# Side-chain swaps in a minibinder against a virion structural protein

The target is a virion structural protein.

Target sequence: MWPFKKKKPVNPLYPNPQPCNFRLVSYRWKCKDGSNGYGHIYMQSNPGVDGDQLTKRDIDAIIGIIKRGIVSEYNSLGPDVTILSITYLSYMTESEFYA

Starting binder sequence: SASRQFYVADPGAPNFRRAAIVETFLFSAADRPPDDPELRARRQRAIDLLDEALDAGMLDKIDEVIMDNGGEPDTDELIDLVLEESLAAVTN

Predicted structure:
Amino acid sequence: MWPFKKKKPVNPLYPNPQPCNFRLVSYRWKCKDGSNGYGHIYMQSNPGVDGDQLTKRDIDAIIGIIKRGIVSEYNSLGPDVTILSITYLSYMTESEFYA
Amino acid sequence: SASRQFYVADPGAPNFRRAAIVETFLFSAADRPPDDPELRARRQRAIDLLDEALDAGMLDKIDEVIMDNGGEPDTDELIDLVLEESLAAVTN
């Protein structure tokens, strides 16, 4: 029945006041021009589904985020991204995680 | 049950934050494609324009729409926003 529908948070452009799931994602990337690298990112997800389980659709979303981040960071074209690991970290608010 | 949405709020990773907002938009658009070919073409045009013209102002507006809908984007509202903002930029 619950969770009840909450009023939208006041949007001060973040942080999100509700707890969420945090993960560390490690990856490698390679572009057609030969540029390549390794990286990691902290990623959060809403709590409305299984907290630490991921579907293929979820993994595809994570890959998409990394591809676009690399395009933006390096002004690159067509990065090929390989996920090396995804590690569940915590369930807490953004303020708690980035304190 | 709602689909899982991914975010990056890390203040040290602004380009990945922007990427996560755009990816949320793209998954919402792909998740429920319209039957009407004209609407499909509008969505693809908006996606293409996001790849070309994404900036901090557009991100703020997209994020506002997403947050106003409880973290689940209204795909048609986002498409209209992207097309409207991109047309305004092109006319000058």
């Amino acid at each position: 029945m619950w969770p009840f529908k909450k009023k939208k948070p006041v949007n001060p452009l973040y942080p999100n006041p509700q707890p969420c799931n945090f993960r560390l994602v490690s990856y490698r990337w390679k572009c057609k021009d030969g540029s390549n690298g390794y990286g990691h990112i902290y990623m959060q997800s809403n709590p409305g589904v299984d907290g630490d389980q991921l579907t293929k659709r979820d993994i595809d979303a994570i890959i998409g985020i990394i591809k676009r981040g690399i395009v933006s960071e390096y002004n690159s074209l067509g990065p090929d991204v390989t996920i090396l690991s995804i590690t569940y970290l915590s369930y807490m608010t953004e303020s708690e995680f980035y304190a | 049950s709602a689909s899982r949405q991914f975010y990056v709020a890390d203040p040290g990773a602004p380009n990945f934050r922007r990427a996560a907002i755009v990816e949320t938009f793209l998954f919402s658009a792909a998740d429920r494609p319209p039957d009407d070919p004209e609407l499909r073409a509008r969505r693809q045009r908006a996606i293409d324009l996001l790849d070309e013209a994404l900036d901090a102002g557009m991100l703020d507006k997209i994020d506002e729409v997403i947050m106003d809908n409880g973290g689940e984007p209204d795909t048609d509202e986002l498409i209209d926003l992207v097309l409207e903002e991109s047309l305004a930029a092109v006319t000058n």

All structures and binding effects described here are computed predictions, and none has been measured.

1. What happens when the binder changes from R to N at position 17? Predicted binding stays about the same, so the starting design remains the reference, the design on which each new variant is built and against which it is judged. In the binder's first helix, R17 hydrogen-bonds to the target's Y14 and rests against it. The shorter asparagine keeps no steady contact, which suggests that this interaction adds little.

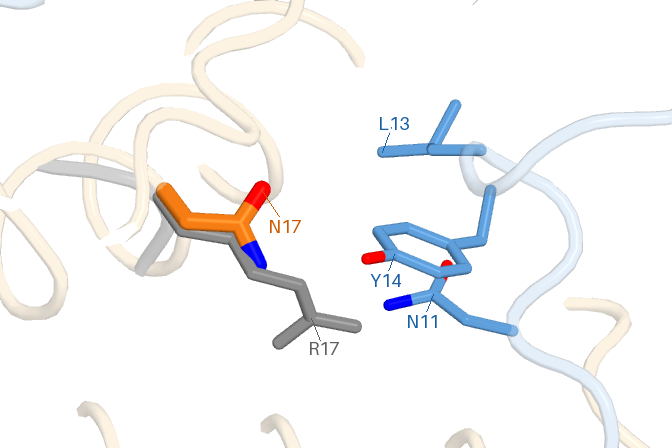
R to N at position 17, with the old side chain in gray, the new one in orange, and target residues N11, L13 and Y14 in blue. The close-ups each come from a single predicted structure, whose polar contacts are dashed; the description keeps to bonds found in a majority of the models.

2. How does P to G at position 11 fare? Predicted binding is weaker, and the swap is dropped. The binder's loop residue P11 lies against the target's Y98, whereas the glycine variant cannot be placed on the target with confidence. Proline offers a nonpolar ring and restrains the backbone, and losing either property could matter.

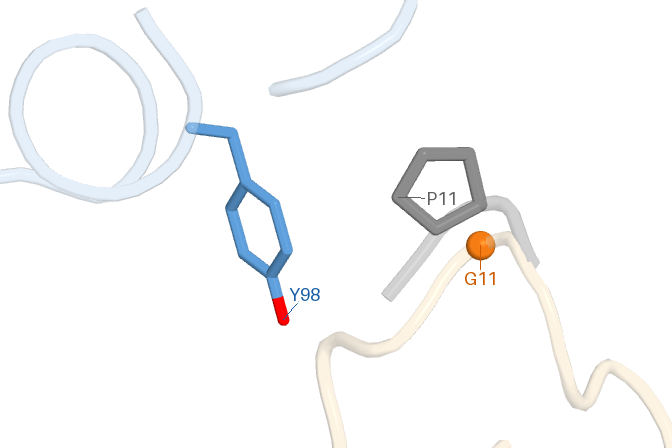
P to G at position 11, shown with the target's Y98.

3. What does F to T at position 16 do? It weakens predicted binding, so F16 stays. From the first helix, the phenylalanine reaches a largely nonpolar patch formed by the target's Y27, I41, I66 and G69. With threonine, no reliable bound arrangement emerges, probably because this short, partly polar side chain cannot fill the patch.

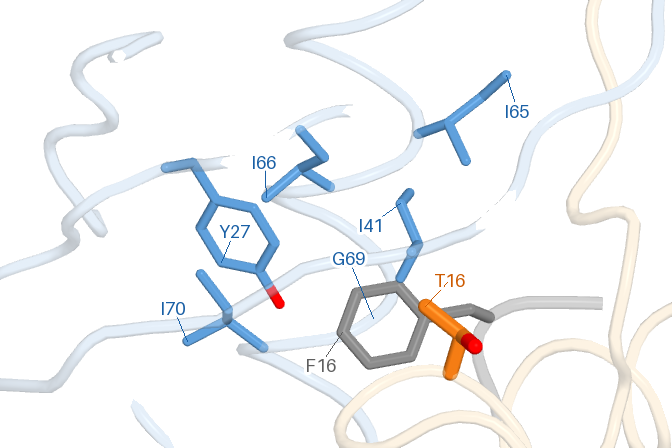
F to T at position 16, among target residues Y27, I41, I65, I66, G69 and I70.

4. What follows from R to N at position 4? The variant has weaker predicted binding and is set aside. In the binder's opening loop, R4 forms a salt bridge with the target's D58, hydrogen-bonds to the backbone of Q53 and lies against S45 and V49. The asparagine variant has no dependable placement. Arginine's reach and charge seem to outweigh the cost of sitting near the target's positive R23.

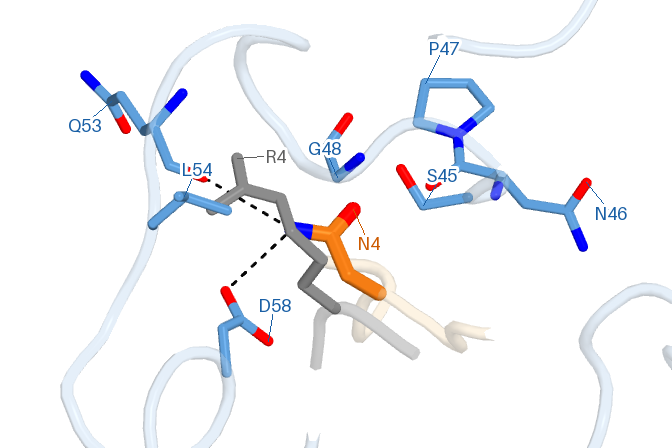
R to N at position 4, with target residues including S45, Q53, L54 and D58.

5. What is the effect of E to D at position 72? Predicted binding is much stronger, and this variant becomes the reference. Neither acid makes steady contact with the target from this loop. The binder shifts, however, and its D51 gains a hydrogen bond from its backbone to the target's R68. Shortening the side chain may act indirectly, but the contacts do not explain so large a gain.

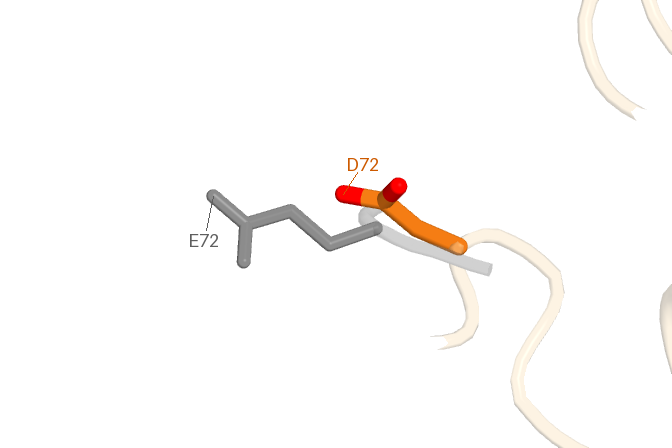
E to D at position 72, with the old binder laid onto the new pose and no target residue near enough to draw.

6. How does the binder respond to A to G at position 19? Its predicted binding is much weaker, and alanine is retained. A19, in the first helix, sits against the target's R68, while the glycine variant's position on the target is uncertain. Removing the methyl group may cost both a close fit and some helix stability.

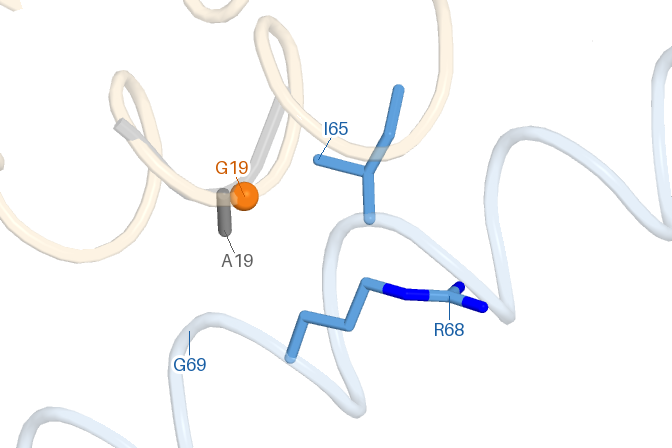
A to G at position 19, beside the target's I65, R68 and G69.

7. What comes of V to D at position 22? Much weaker predicted binding results, leaving the reference unchanged. V22, also in the first helix, leans on the target's R68. Although aspartate could in principle pair with arginine, this variant yields no trustworthy complex. The site may need nonpolar contact with the arginine's carbon chain more than an opposite charge.

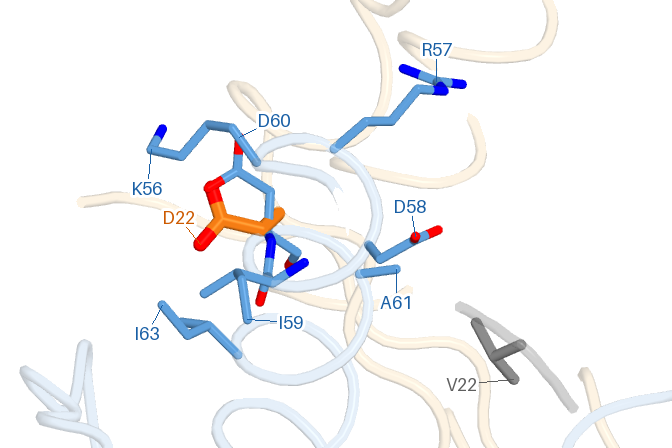
V to D at position 22, with the variant laid onto the earlier design's pose and target residues including R57, D58, D60 and A61.

8. Where does D to P at position 31 lead? Predicted binding weakens, and the swap is not kept. D31 in the first helix forms a salt bridge with the target's R57, which proline only grazes. The binder shifts, its V8 meeting the target's I41 and its D51 losing the backbone hydrogen bond to the target's R68. The lost charge pair and proline's poor fit in helices are both plausible causes.

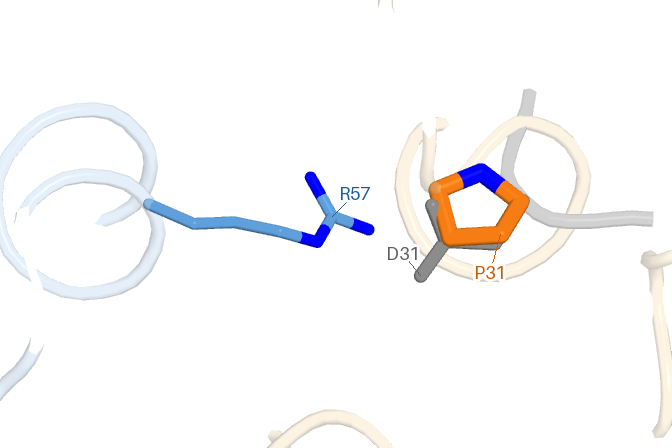
D to P at position 31, shown with the target's R57.

9. What happens with F to R at position 27? Predicted binding is stronger, and the swap joins D72 in the new reference. F27, in the first helix, touches the target's R57, D60 and A61, and its backbone hydrogen-bonds to R57. Arginine keeps the A61 contact and hydrogen-bonds to the backbone of D60. Elsewhere, the binder's V8 gains contact with the target's I41, while the binder's D51 loses its backbone hydrogen bond to the target's R68. A positive hydrogen-bond donor may suit the area around the acidic D60 better than a nonpolar ring does.

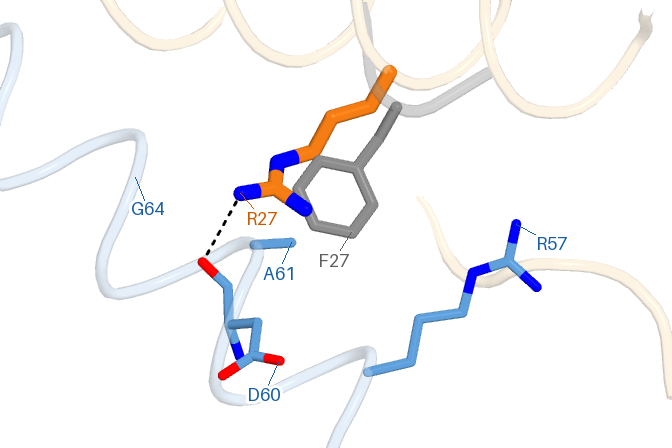
F to R at position 27, with target residues R57, D60, A61 and G64.

10. How does D to W at position 10 compare? It makes predicted binding much weaker and is discarded. Both loop residues hydrogen-bond through their backbone to the target's Y98, but only aspartate also nestles against it. The binder's A9 trades the target's E94 for Y42, its V8 leaves the target's M43, and its I21 reaches the target's P12. The bulky ring seems to rearrange the loop, though these mixed changes do not clearly account for the large loss.

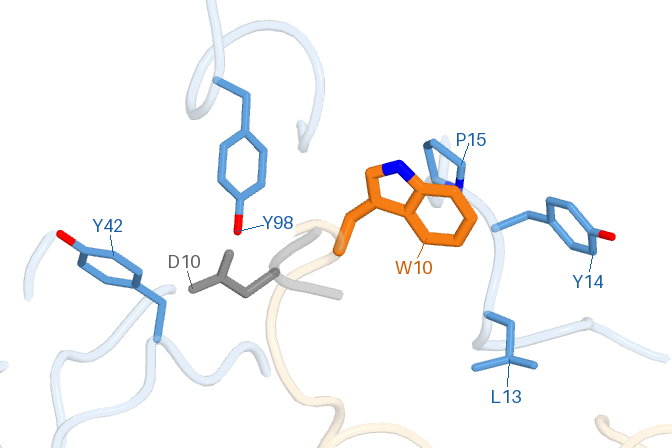
D to W at position 10, with the target's L13, Y14, P15, Y42 and Y98.

11. What about F to M at position 16? Predicted binding is essentially unchanged, and the reference keeps phenylalanine. Methionine loses the target's Y27 but still touches I41, I66, G69 and I70. Together with the threonine result, this suggests that the patch needs a sizeable nonpolar side chain, which need not be aromatic.

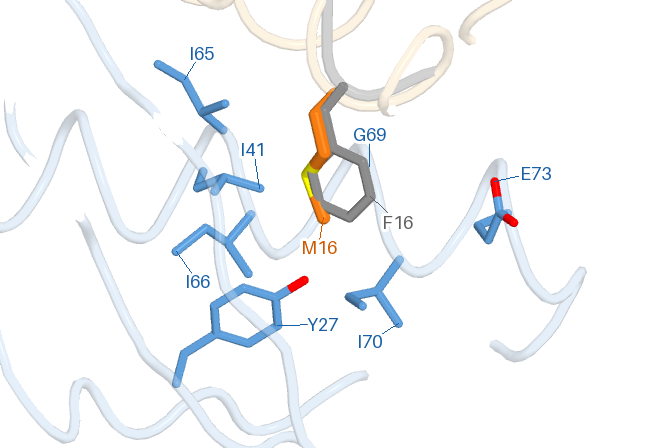
F to M at position 16, among target residues including Y27, I41, I66, G69 and I70.

12. What does L to K at position 54 bring? Predicted binding becomes much weaker, so leucine remains. From the second helix, L54 presses against the target's R68, whereas lysine only brushes R68 and V71. The binder shifts, and its Y7, P11 and N15 lose interactions with the target's L13, Y98 and S72, respectively. A positive charge beside arginine is a likely source of the disruption.

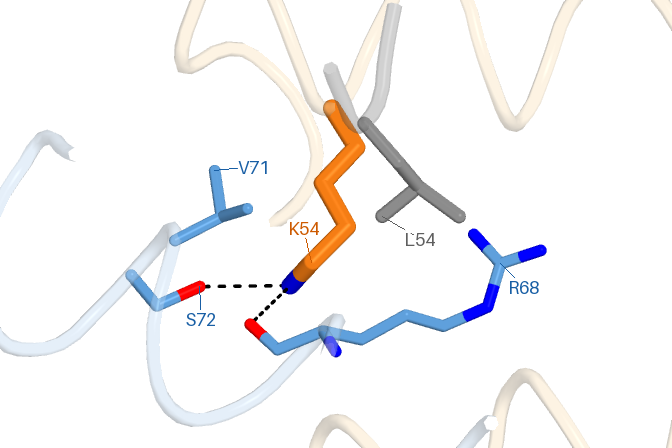
L to K at position 54, near the target's R68, V71 and S72.

13. How does A to E at position 19 turn out? The variant is much weaker in predicted binding and is not carried forward. Alanine touches only the target's R68, while glutamate adds a salt bridge to it and reaches G69 and S72. The binder shifts, bringing its V22 and E23 against R68, but its F6, Y7 and N15 lose interactions with the target's M43, L13 and S72, respectively. Given the glycine result too, this site seems to suit a small side chain, with little room for more.

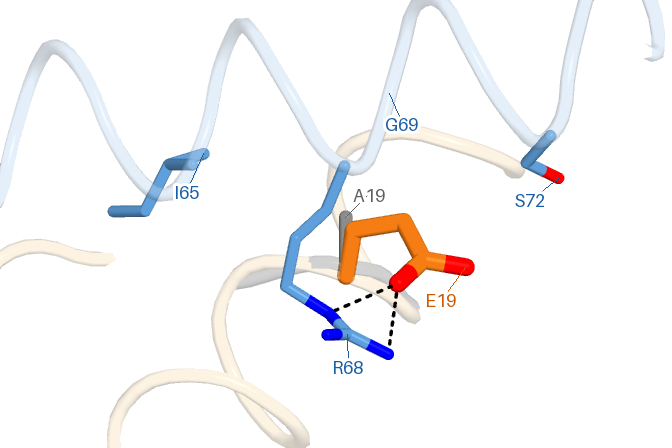
A to E at position 19, with target residues I65, R68, G69 and S72.

14. What results from A to I at position 9? Predicted binding is weaker, and the reference stands. In the opening loop, A9 touches the target's E94. Isoleucine also reaches the target's F22, Y42, Q44 and Y98, and pairs backbones with Y42. Despite further gains elsewhere, the binder's D10 and R27 lose their hydrogen bonds to the target's Y98 and D60, and its N15 switches to the backbone of the target's S72. The added bulk may disturb more than it contributes.

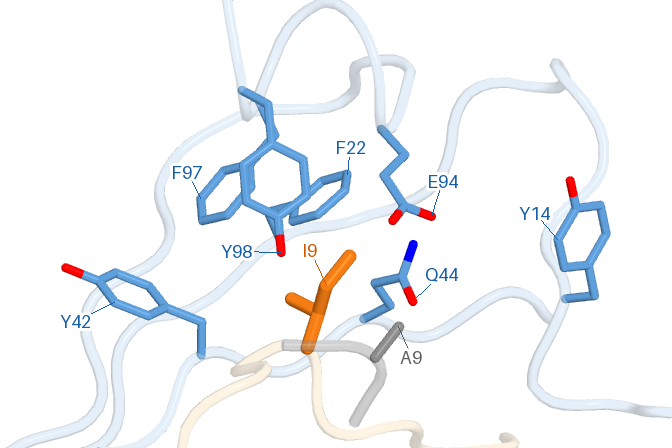
A to I at position 9, with target residues including F22, Y42, Q44, E94 and Y98.

15. What is the outcome of D to P at position 55? This swap weakens predicted binding and is left behind. D55 in the second helix forms a salt bridge with the target's R68, but proline makes no lasting contact. The binder's L54 also parts from R68, while its V22 meets that arginine. Loss of the charge, distortion of the helix or both could be responsible.

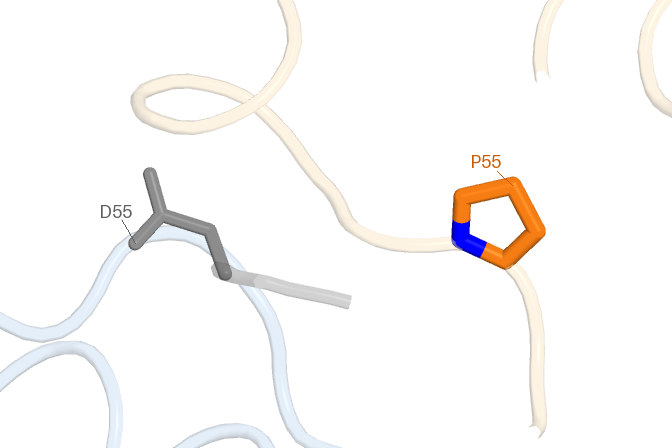
D to P at position 55, with the old binder laid onto the new pose and no target residue within drawing range.

16. How does D to A at position 63 affect the design? Predicted binding strengthens, and the new reference carries A63 along with R27 and D72. Neither residue at this third-helix position steadily touches the target, so contacts do not explain the gain. Alanine favors helices more than aspartate does and might stabilize the binder's own fold.

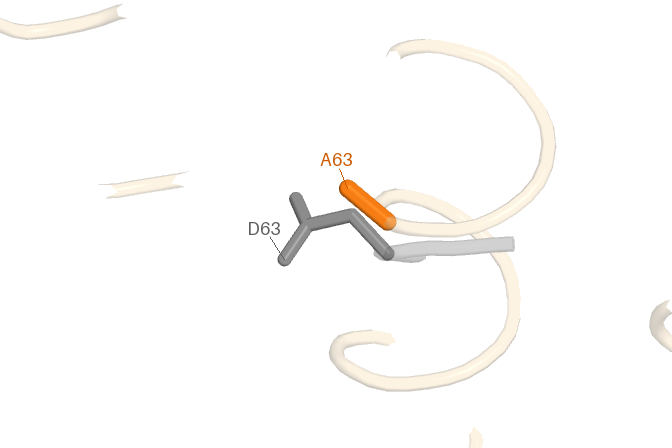
D to A at position 63, with no target residue close enough to show.

17. What does G to V at position 71 do? Predicted binding holds about level, and the reference keeps glycine. The backbone of this binder loop residue hydrogen-bonds to the backbone of the target's V10. Valine has no persistent contact, so that bond appears dispensable.

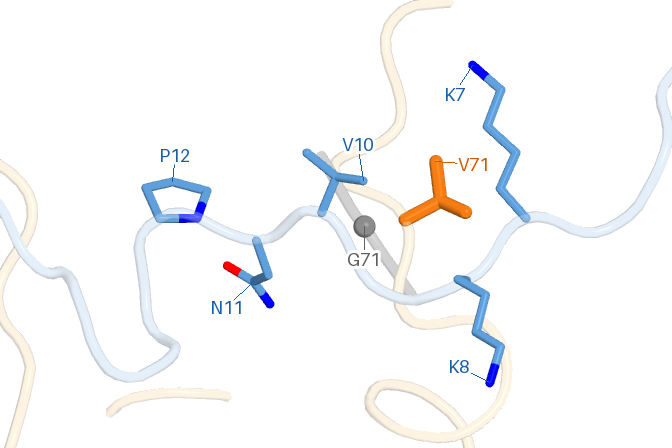
G to V at position 71, with the target's K7, K8, V10, N11 and P12.

18. What follows from A to P at position 20? Predicted binding is much weaker, and the swap is rejected. Both residues touch the target's I65. The binder's N15 loses its hydrogen bond to the target's S72 and settles against E73, while the binder's L59 meets the target's R68. Proline lacks the backbone hydrogen that a helix uses for bonding, so it may distort the first helix even though the local contact survives.

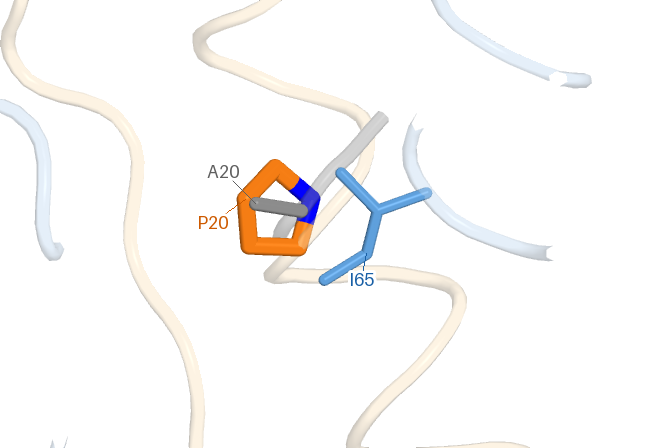
A to P at position 20, beside the target's I65.

19. How does Y to Q at position 7 fare? There is little change in predicted binding, and tyrosine stays. Glutamine preserves this loop position's backbone pairing and close contact with the target's Q44. The hydrogen bond to the backbone of the target's L13 disappears, while the binder's I21 gains contact with the target's V10. The pairing with Q44 may matter more here than the aromatic ring.

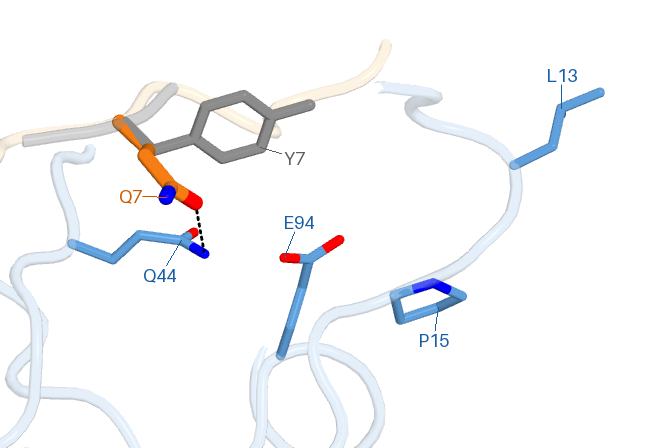
Y to Q at position 7, with target residues L13, P15, Q44 and E94.

The best design overall combines E to D at position 72, F to R at position 27 and D to A at position 63. Its predicted binding is much stronger than that of the starting design, and its interface is modelled with confidence.

Final binder sequence: SASRQFYVADPGAPNFRRAAIVETFLRSAADRPPDDPELRARRQRAIDLLDEALDAGMLDKIAEVIMDNGGDPDTDELIDLVLEESLAAVTN

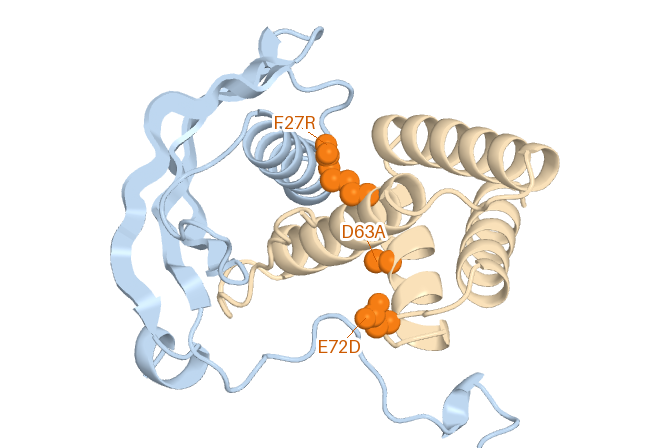
The whole final complex, with the target in pale blue, the binder in pale orange and the side chains that differ from the start as orange spheres.

For this target, the predictions favor an interface carried by the binder's opening loop and first two helices. In the loop, they favor arginine at position 4 against the target's D58, with the compact A9, D10 and P11 beside the target's E94 and Y98. Binder positions 5 and 7 pair backbones with the target's N46 and Q44. The binder's F6 covers the target's M43, L54 and I62, though no swap tests it.

In the first helix, the predictions favor a large nonpolar side chain at position 16, alanines at 19 and 20 against the target's I65, and valine over aspartate at 22. Arginine at 27 suits the target's D60, and aspartate at 31 suits its R57. The target's R68 is met by the binder's nonpolar L54 and acidic E23, D51 and D55. Away from the interface, A63 and D72 are favored for reasons the contacts leave open, while positions 7, 17 and 71 tolerate the swaps tried.

The predictions disfavor proline at helical positions 20, 31 and 55, glycine at 11 and 19, a small polar residue at 16, and lysine at 54. They also disfavor extra bulk at 9, 10 and 19, even where the larger side chain adds contacts of its own.